Student: The target is the hydrogenase maturation factor HypA from Planctomycetota: MSIVEALIEQVEGEVARAGAAGKVTRLSLSIGRLSGVQPDSIRFAFELLSPGTLVENAALEIEEPPAVCVCAGCGARTELDDFCLECPSCGSRDISIQGGREMLLQTIDLDEE

The starting design is a 74-residue minibinder: GLSSEELEELFEEFLDEAKEEFEEIDDIEEAIDILFQKFLRFAIENGVSDKEAKKLMGRFNFVLLKMARRRREQ

Predicted starting complex, target first:
């Protein structure tokens, strides 16, 4: 099952659980910069898979949150746009990386009749 | 260092171990965080390039999210 197939199933489930009617007009996603998933790949797959589903013709909006490197060596907190294995400030490998891993459906906008 | 095939084998072994550990940790969000930090250590210890680590991280993150969804739906 592809990421987008899972997304469409998630949207269908959320709409059904809410008892909502109407067409989905917009989906907002949060895809962290360190998730390992490229937003353009998601857009391409969405265009291929959305026809015939309740998300057909929905606008797809994607946020790309950065991660934060927290260094135990020097105490720096550095925003990351890309993955790294060392503190950008001091080169220590005694780091943790917080956030930036998201793959979340944030909102579903519906066209109510 | 490692050939593409060797790295894949090591990653699959890491992934199998991580899946087991995920089920042993009661707090789902804590499990995800702990295992992501362990992935970071795996990449460092095996000399994985930043670019390859990012690719593996995406695969790992996807697996964890699916497992978390499954546990939440139980």
């Amino acid at each position: 099952m592809s990421i987008v197939e899972a997304l469409i199933e998630q949207v269908e489930g959320e709409v059904a659980r809410a008892g909502a009617a109407g067409k989905v007009t917009r989906l907002s996603l949060s895809i962290g910069r360190l998730s390992g998933v490229q937003p353009d790949s998601i857009r391409f797959a969405f265009e291929l898979l959305s026809p015939g589903t309740l998300v057909e013709n929905a606008a797809l909006e994607i946020e790309e949150p950065p991660a934060v490197c927290v260094c135990a060596g020097c105490g720096a907190r550095t925003e990351l746009d890309d993955f790294c294995l060392e503190c950008p400030s001091c080169g220590s490998r005694d780091i943790s990386i917080q956030g930036g891993r998201e793959m979340l459906l944030q909102t579903i906008d519906l066209d109510e009749e | 260092g490692l050939s593409s095939e060797e790295l894949e084998e090591l990653f699959e072994e890491f992934l199998d171990e991580a899946k087991e550990e995920f089920e042993e940790i009661d707090d789902i969000e804590e499990a995800i965080d702990i295992l992501f930090q362990k992935f970071l250590r795996f990449a460092i210890e095996n000399g994985v390039s930043d670019k390859e680590a990012k690719k593996l991280m995406g695969r790992f993150n996807f697996v964890l999210l699916k497992m978390a969804r499954r546990r939440r739906e139980q």

Where do they meet?

Tutor: The binder's second helix lies against target Ile95, Ser96 and Ile97, on a strand, and nearby Phe83 and Leu85, on a loop. Its third helix reaches target Asp82, Phe83, Arg101 and Ile3. All structures and binding changes here are computed, not measured.

Student: What do the binder swaps Phe36Asp, Ile44Phe and Met57Gln do?

Tutor: The modelled interaction gets weaker, with no reliable placement of the binder. Originally, Phe36 rests on target Ile97 and Arg101, Ile44 on Leu85 and Arg93, and Met57 on Phe83. Polar replacements probably suit these largely greasy surfaces poorly, and a ring at 44 may crowd its neighbours.

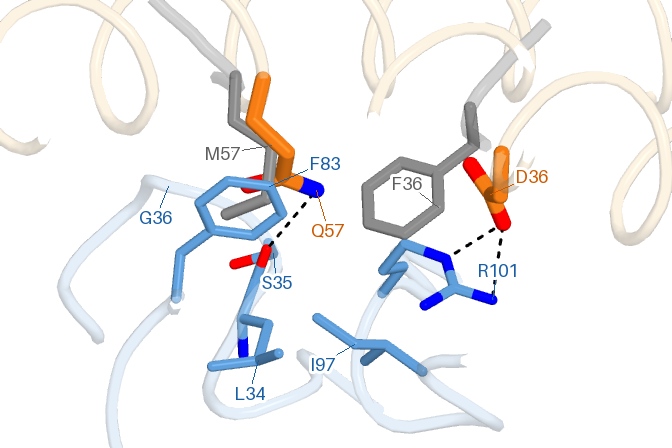
Met57Gln and Phe36Asp near target Phe83, Ile97 and Arg101, with old side chains gray, new ones orange and target residues blue. In every panel, a dashed line is a polar contact in that particular model; some don't hold up in repeat predictions, and the text doesn't count them.

Student: What about Gln37Asn, Asp50Met and Glu73Asn?

Tutor: This mutant comes out ahead in the prediction and becomes the baseline. Asn37 keeps the hydrogen bond to target Ile97's backbone and adds packing on Ser96. Met50 settles against target Phe83, Cys84 and Leu85, which aspartate only grazes, while Asn73 brushes target Arg17. Closer packing may help, but no swap is tested alone.

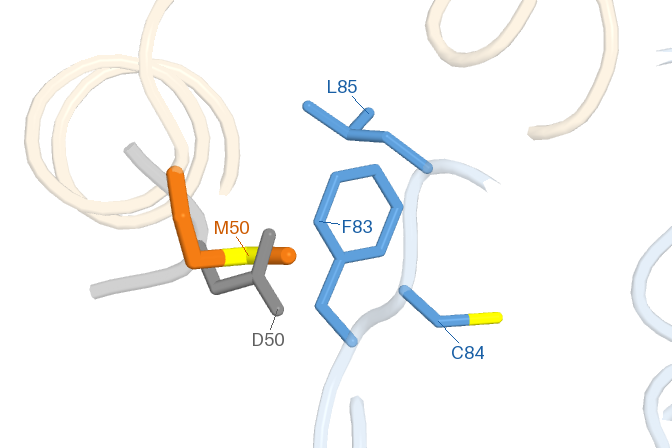
Asp50Met beside target Phe83, Cys84 and Leu85.

Student: And Ala43Glu, Ile44Val and Arg72Ile?

Tutor: They are predicted to impair binding severely, and no dependable pose emerges. In the baseline, Ala43 skims target Leu85, Ile44 covers Leu85 and Arg93, and Arg72 has no regular partner. Adding charge beside that leucine while trimming its cover could explain the loss.

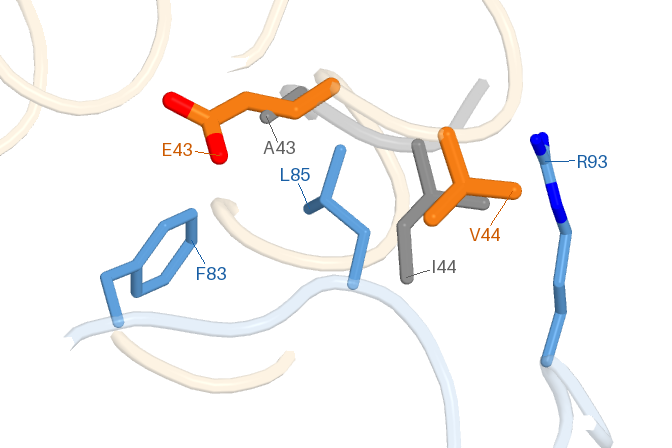
Ile44Val and Ala43Glu near target Phe83, Leu85 and Arg93.

Student: How do Ile32Tyr and Arg69Lys fare?

Tutor: The mutant falls behind in the prediction. Position 32 only grazes target Arg101 either way. Arg69 packs against target Ala6, whereas lysine merely brushes Met1, Ala6 and Glu9, so keeping the charge does not keep the fit.

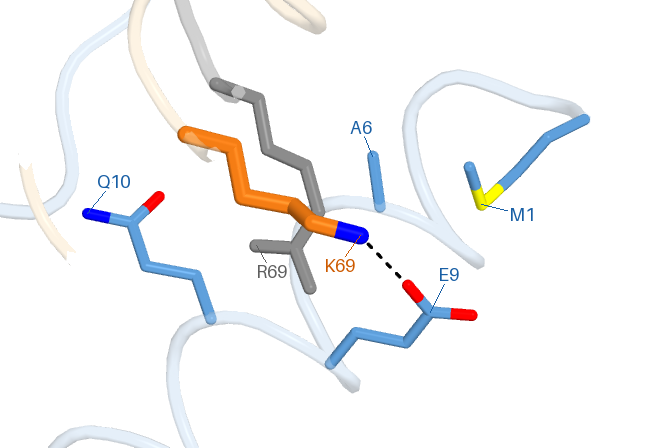
Arg69Lys near target Met1, Ala6, Glu9 and Gln10.

Student: Suppose we make Asn61Leu and Phe62Ile.

Tutor: Predicted binding is about the same, so the baseline stays. Leu61 still lies against target Ser35 but gives up asparagine's hydrogen bonds to the Leu34 and Ser35 backbone. Ile62 has less contact with target Ile3 than phenylalanine does. The contacts don't explain why this costs so little.

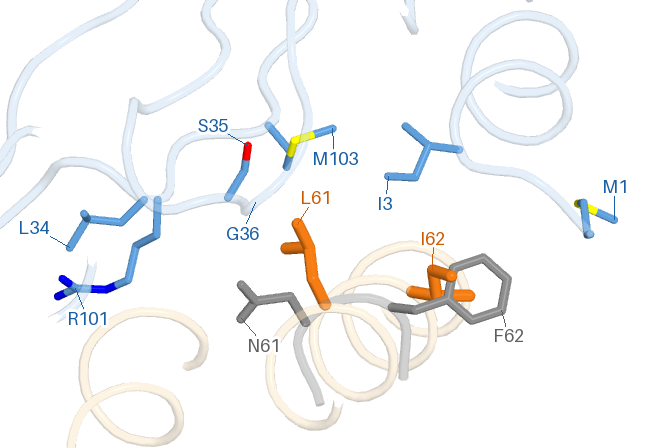
Asn61Leu and Phe62Ile near target Ile3, Leu34 and Ser35.

Student: What happens with Asn37Glu, Arg41Lys and Arg69Glu?

Tutor: The modelled interaction gets much weaker, and the binder's position becomes uncertain. Baseline Asn37 hydrogen-bonds to the target backbone at Ile97, and Arg41 at Arg93 and Ile95. The replacements may not reproduce that geometry. Glu69 also puts negative charge near target Glu9, where arginine rests on Ala6.

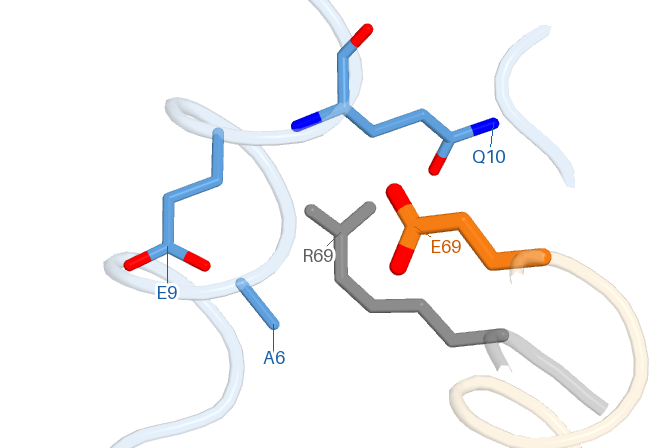
Arg69Glu near target Ala6, Glu9 and Gln10.

Student: And Phe62Met with Arg69Met?

Tutor: The pair is predicted to improve binding, and both carry forward. Met62 keeps the contact with target Ile3, while Met69 extends arginine's packing on Ala6 to Leu7. Flexible, nonpolar side chains plausibly suit this hydrophobic face of the target helix.

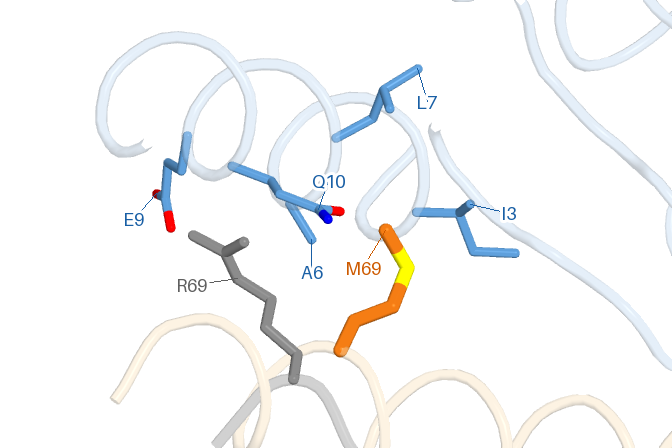
Arg69Met near target Ile3, Ala6 and Leu7.

Student: What do Phe36Tyr and Leu65Phe give?

Tutor: They come out far behind in the prediction. Tyr36 gains a hydrogen bond to target Leu34's backbone and stays on Arg101, but loses phenylalanine's packing on Phe83 and Ile97. Phe65 keeps target Met103 and trades Ile3 for Ala6. Binder Leu40 also leaves target Ser96, and binder Ala53 leaves Leu85, suggesting the added bulk shifts the fit.

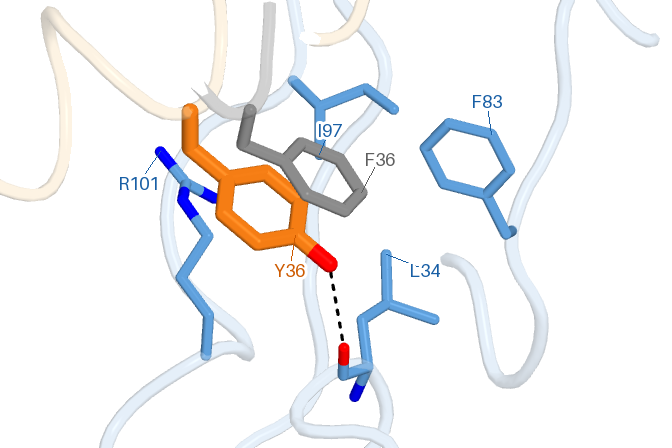
Phe36Tyr among target Leu34, Phe83, Ile97 and Arg101.

Student: How about Met50Asp and Met57Leu?

Tutor: The modelled interaction weakens. Met50 packs on target Cys84 and Leu85, while aspartate only skims Leu85. Leu57 retains methionine's contact with target Phe83, but binder Leu40 loses target Ser96. Either swap could be responsible.

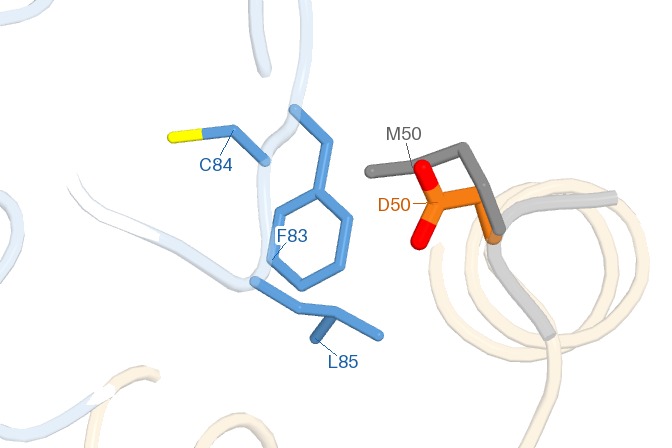
Met50Asp by target Phe83, Cys84 and Leu85.

Student: What about Gly58Arg and Leu65Ile?

Tutor: The modelled interaction gets stronger, making this the baseline. Ile65 keeps target Ile3 and Met103 and adds Ser35, and binder Lys54 now meets target Phe83. Neither glycine nor arginine at 58 has a steady target partner here, though replacing glycine may stabilise the helix.

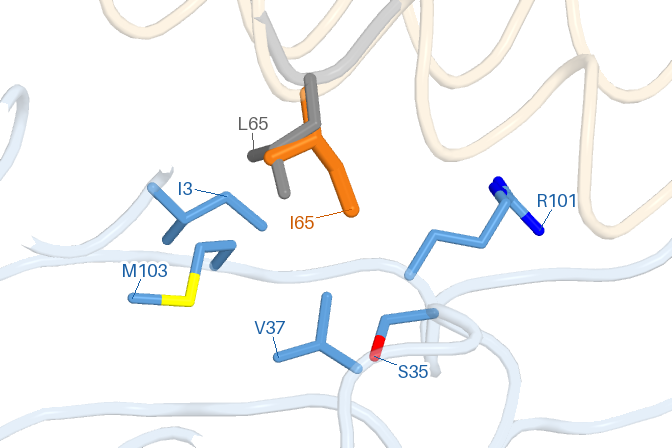
Leu65Ile among target Ile3, Ser35 and Met103.

Student: And Glu20Arg together with Met50Asp?

Tutor: Predicted binding hardly moves, so neither is kept. Position 20 makes no lasting target contact either way. Asp50 exchanges packing on target Phe83, Cys84 and Leu85 for a light touch on Leu85, and binder Ile65 loses target Ile3. Methionine's packing may matter less than it appears to.

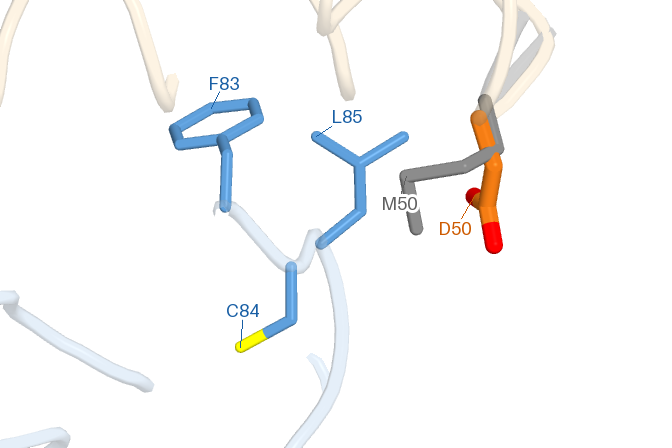
Met50Asp alongside target Phe83, Cys84 and Leu85.

Student: What comes of Ser4Glu and Lys55Arg?

Tutor: The prediction is essentially level, and the baseline stands. Neither position engages the target consistently, before or after, which fits that result.

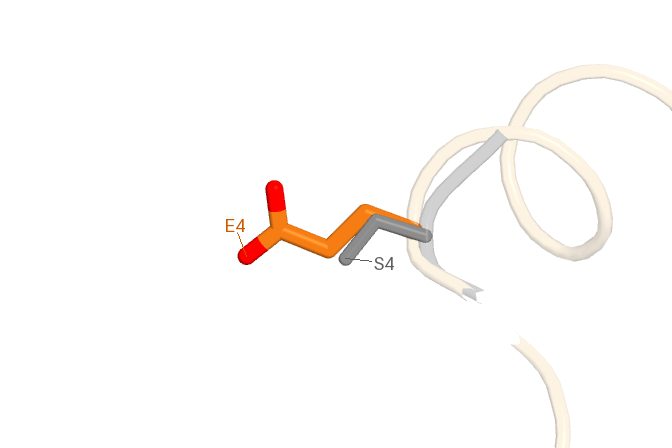
Ser4Glu, with no target residue close enough to draw.

Student: What if Leu2Tyr accompanies Met50Asp?

Tutor: This mutant pulls ahead in the prediction, and both swaps stay. Position 2 has no steady target contact with either residue, and Asp50 again just grazes target Leu85. Around it, binder Arg58 gains a salt bridge to target Asp82 and packs on Phe83, while binder Met57 reaches Leu85. Binder Phe39, Leu40 and Ala53 lose Phe83. That rearrangement may help, but Met50Asp has now accompanied a loss, a tie and a gain, so it cannot take the credit.

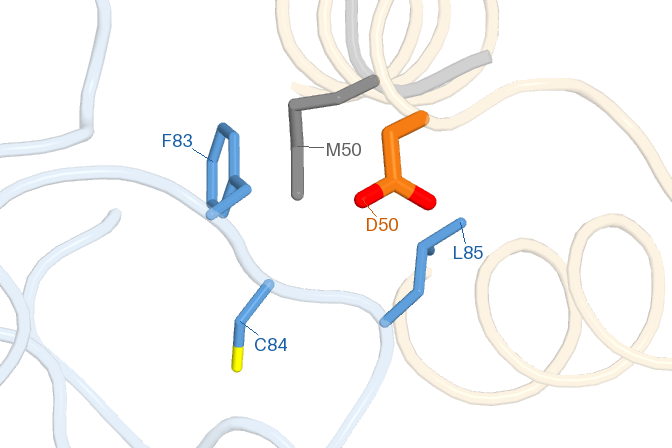
Met50Asp next to target Phe83, Cys84 and Leu85.

Student: How do Ile32Val, Arg41Glu and Arg58Ser do?

Tutor: Predicted binding suffers badly. Val32, like isoleucine, only skims target Arg101. Glu41 loses the hydrogen bonds to the target backbone at Arg93 and Ile95, since a carboxylate cannot donate them. Ser58 abandons target Asp82 and Phe83 and just brushes Gly36. Binder Leu40 and Ile44 also slip off target Leu85, although Leu40 regains Phe83. Losing the arginines is the likeliest cause.

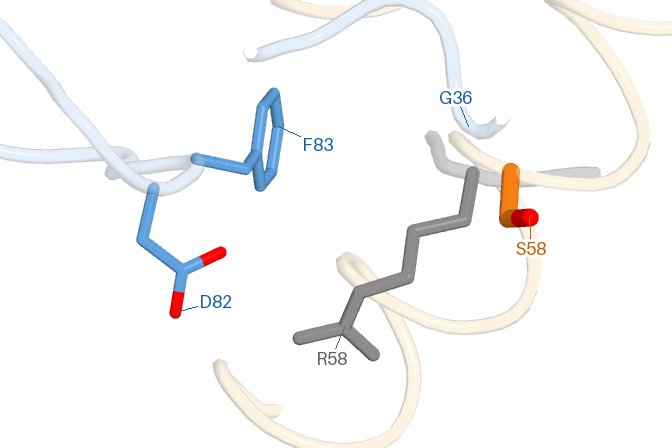
Arg58Ser near target Gly36, Asp82 and Phe83.

Student: And Glu23Val with Met57Leu?

Tutor: The modelled interaction is far weaker. Position 23 has no regular target partner either way. Leu57 holds target Phe83 but lacks methionine's contact with Leu85. Binder Arg58 loses target Asp82 and Phe83, and binder Asn61 loses its backbone bond to target Arg101, despite some new packing from the second helix. Both mutants containing Leu57 fall behind, which suggests the branched side chain fits poorly, though it never appears alone.

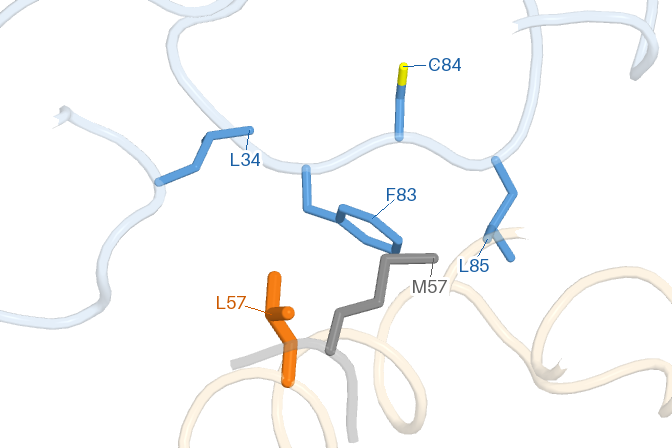
Met57Leu near target Phe83, Cys84 and Leu85.

Student: What do Phe11Tyr and Glu17Tyr do?

Tutor: They are predicted to improve binding and join the baseline. Both lie in the binder's first helix, with no steady target contact before or after, so the interface offers no explanation.

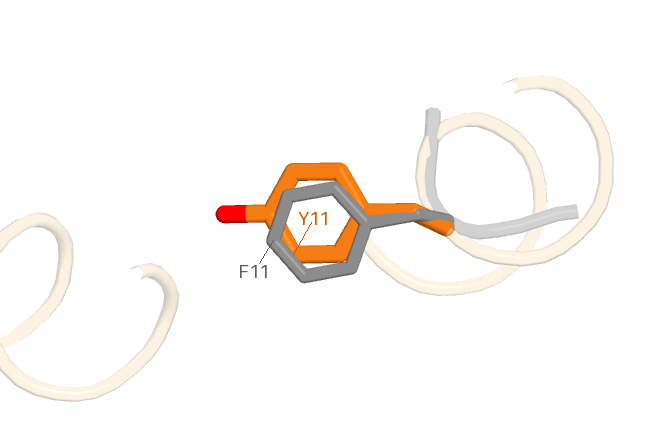
Phe11Tyr, with no target residue near enough to show.

Student: Which design is best overall?

Tutor: That last mutant, which is far ahead of the start in the prediction and has a confidently modelled interface: GYSSEELEELYEEFLDYAKEEFEEIDDIEEAIDILFNKFLRFAIENGVSDKEAKKLMRRFNMVLIKMAMRRRNQ

It carries Leu2Tyr, Phe11Tyr, Gln37Asn, Glu17Tyr, Gly58Arg, Phe62Met, Leu65Ile, Arg69Met and Glu73Asn, with position 50 back to aspartate.

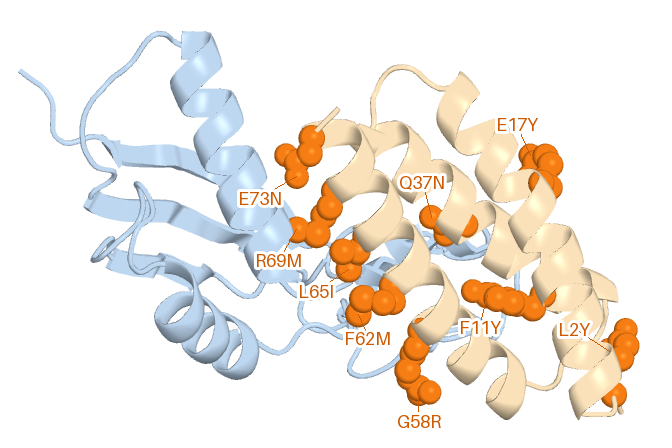
The final complex, with the target pale blue, the binder pale orange and side chains that differ from the start as orange spheres.

Student: So what does this target want from a binder?

Tutor: The predictions favor a nonpolar centre, with binder Phe36, Leu40, Ile44 and Met57 covering target Phe83, Leu85, Ile95 and Ile97. Beside it they favor hydrogen-bond donors for the target backbone: Asn37 for Ile97, and Arg41 for Arg93 and Ile95. Complementary charges sit alongside, with binder Arg58 pairing with target Asp82 and binder Asp33 with target Arg101.

Farther along the third helix, they favor nonpolar side chains: Met62 on target Gly36, Ile65 on Ser35 and Met103, and Met69 on Ile3, Ala6 and Leu7. Binder Asn73 hydrogen-bonds to the target backbone at Ala6 and Gln10. Positions 50 and 61 look more tolerant.

Because the swaps come in groups, the warnings are inferences. The predictions argue against acids at binder positions 36, 37, 41, 43 and 69, tyrosine at 36, phenylalanine at 65, resizing Ile44, shortening Arg58 to serine, and replacing Met57 with leucine or glutamine.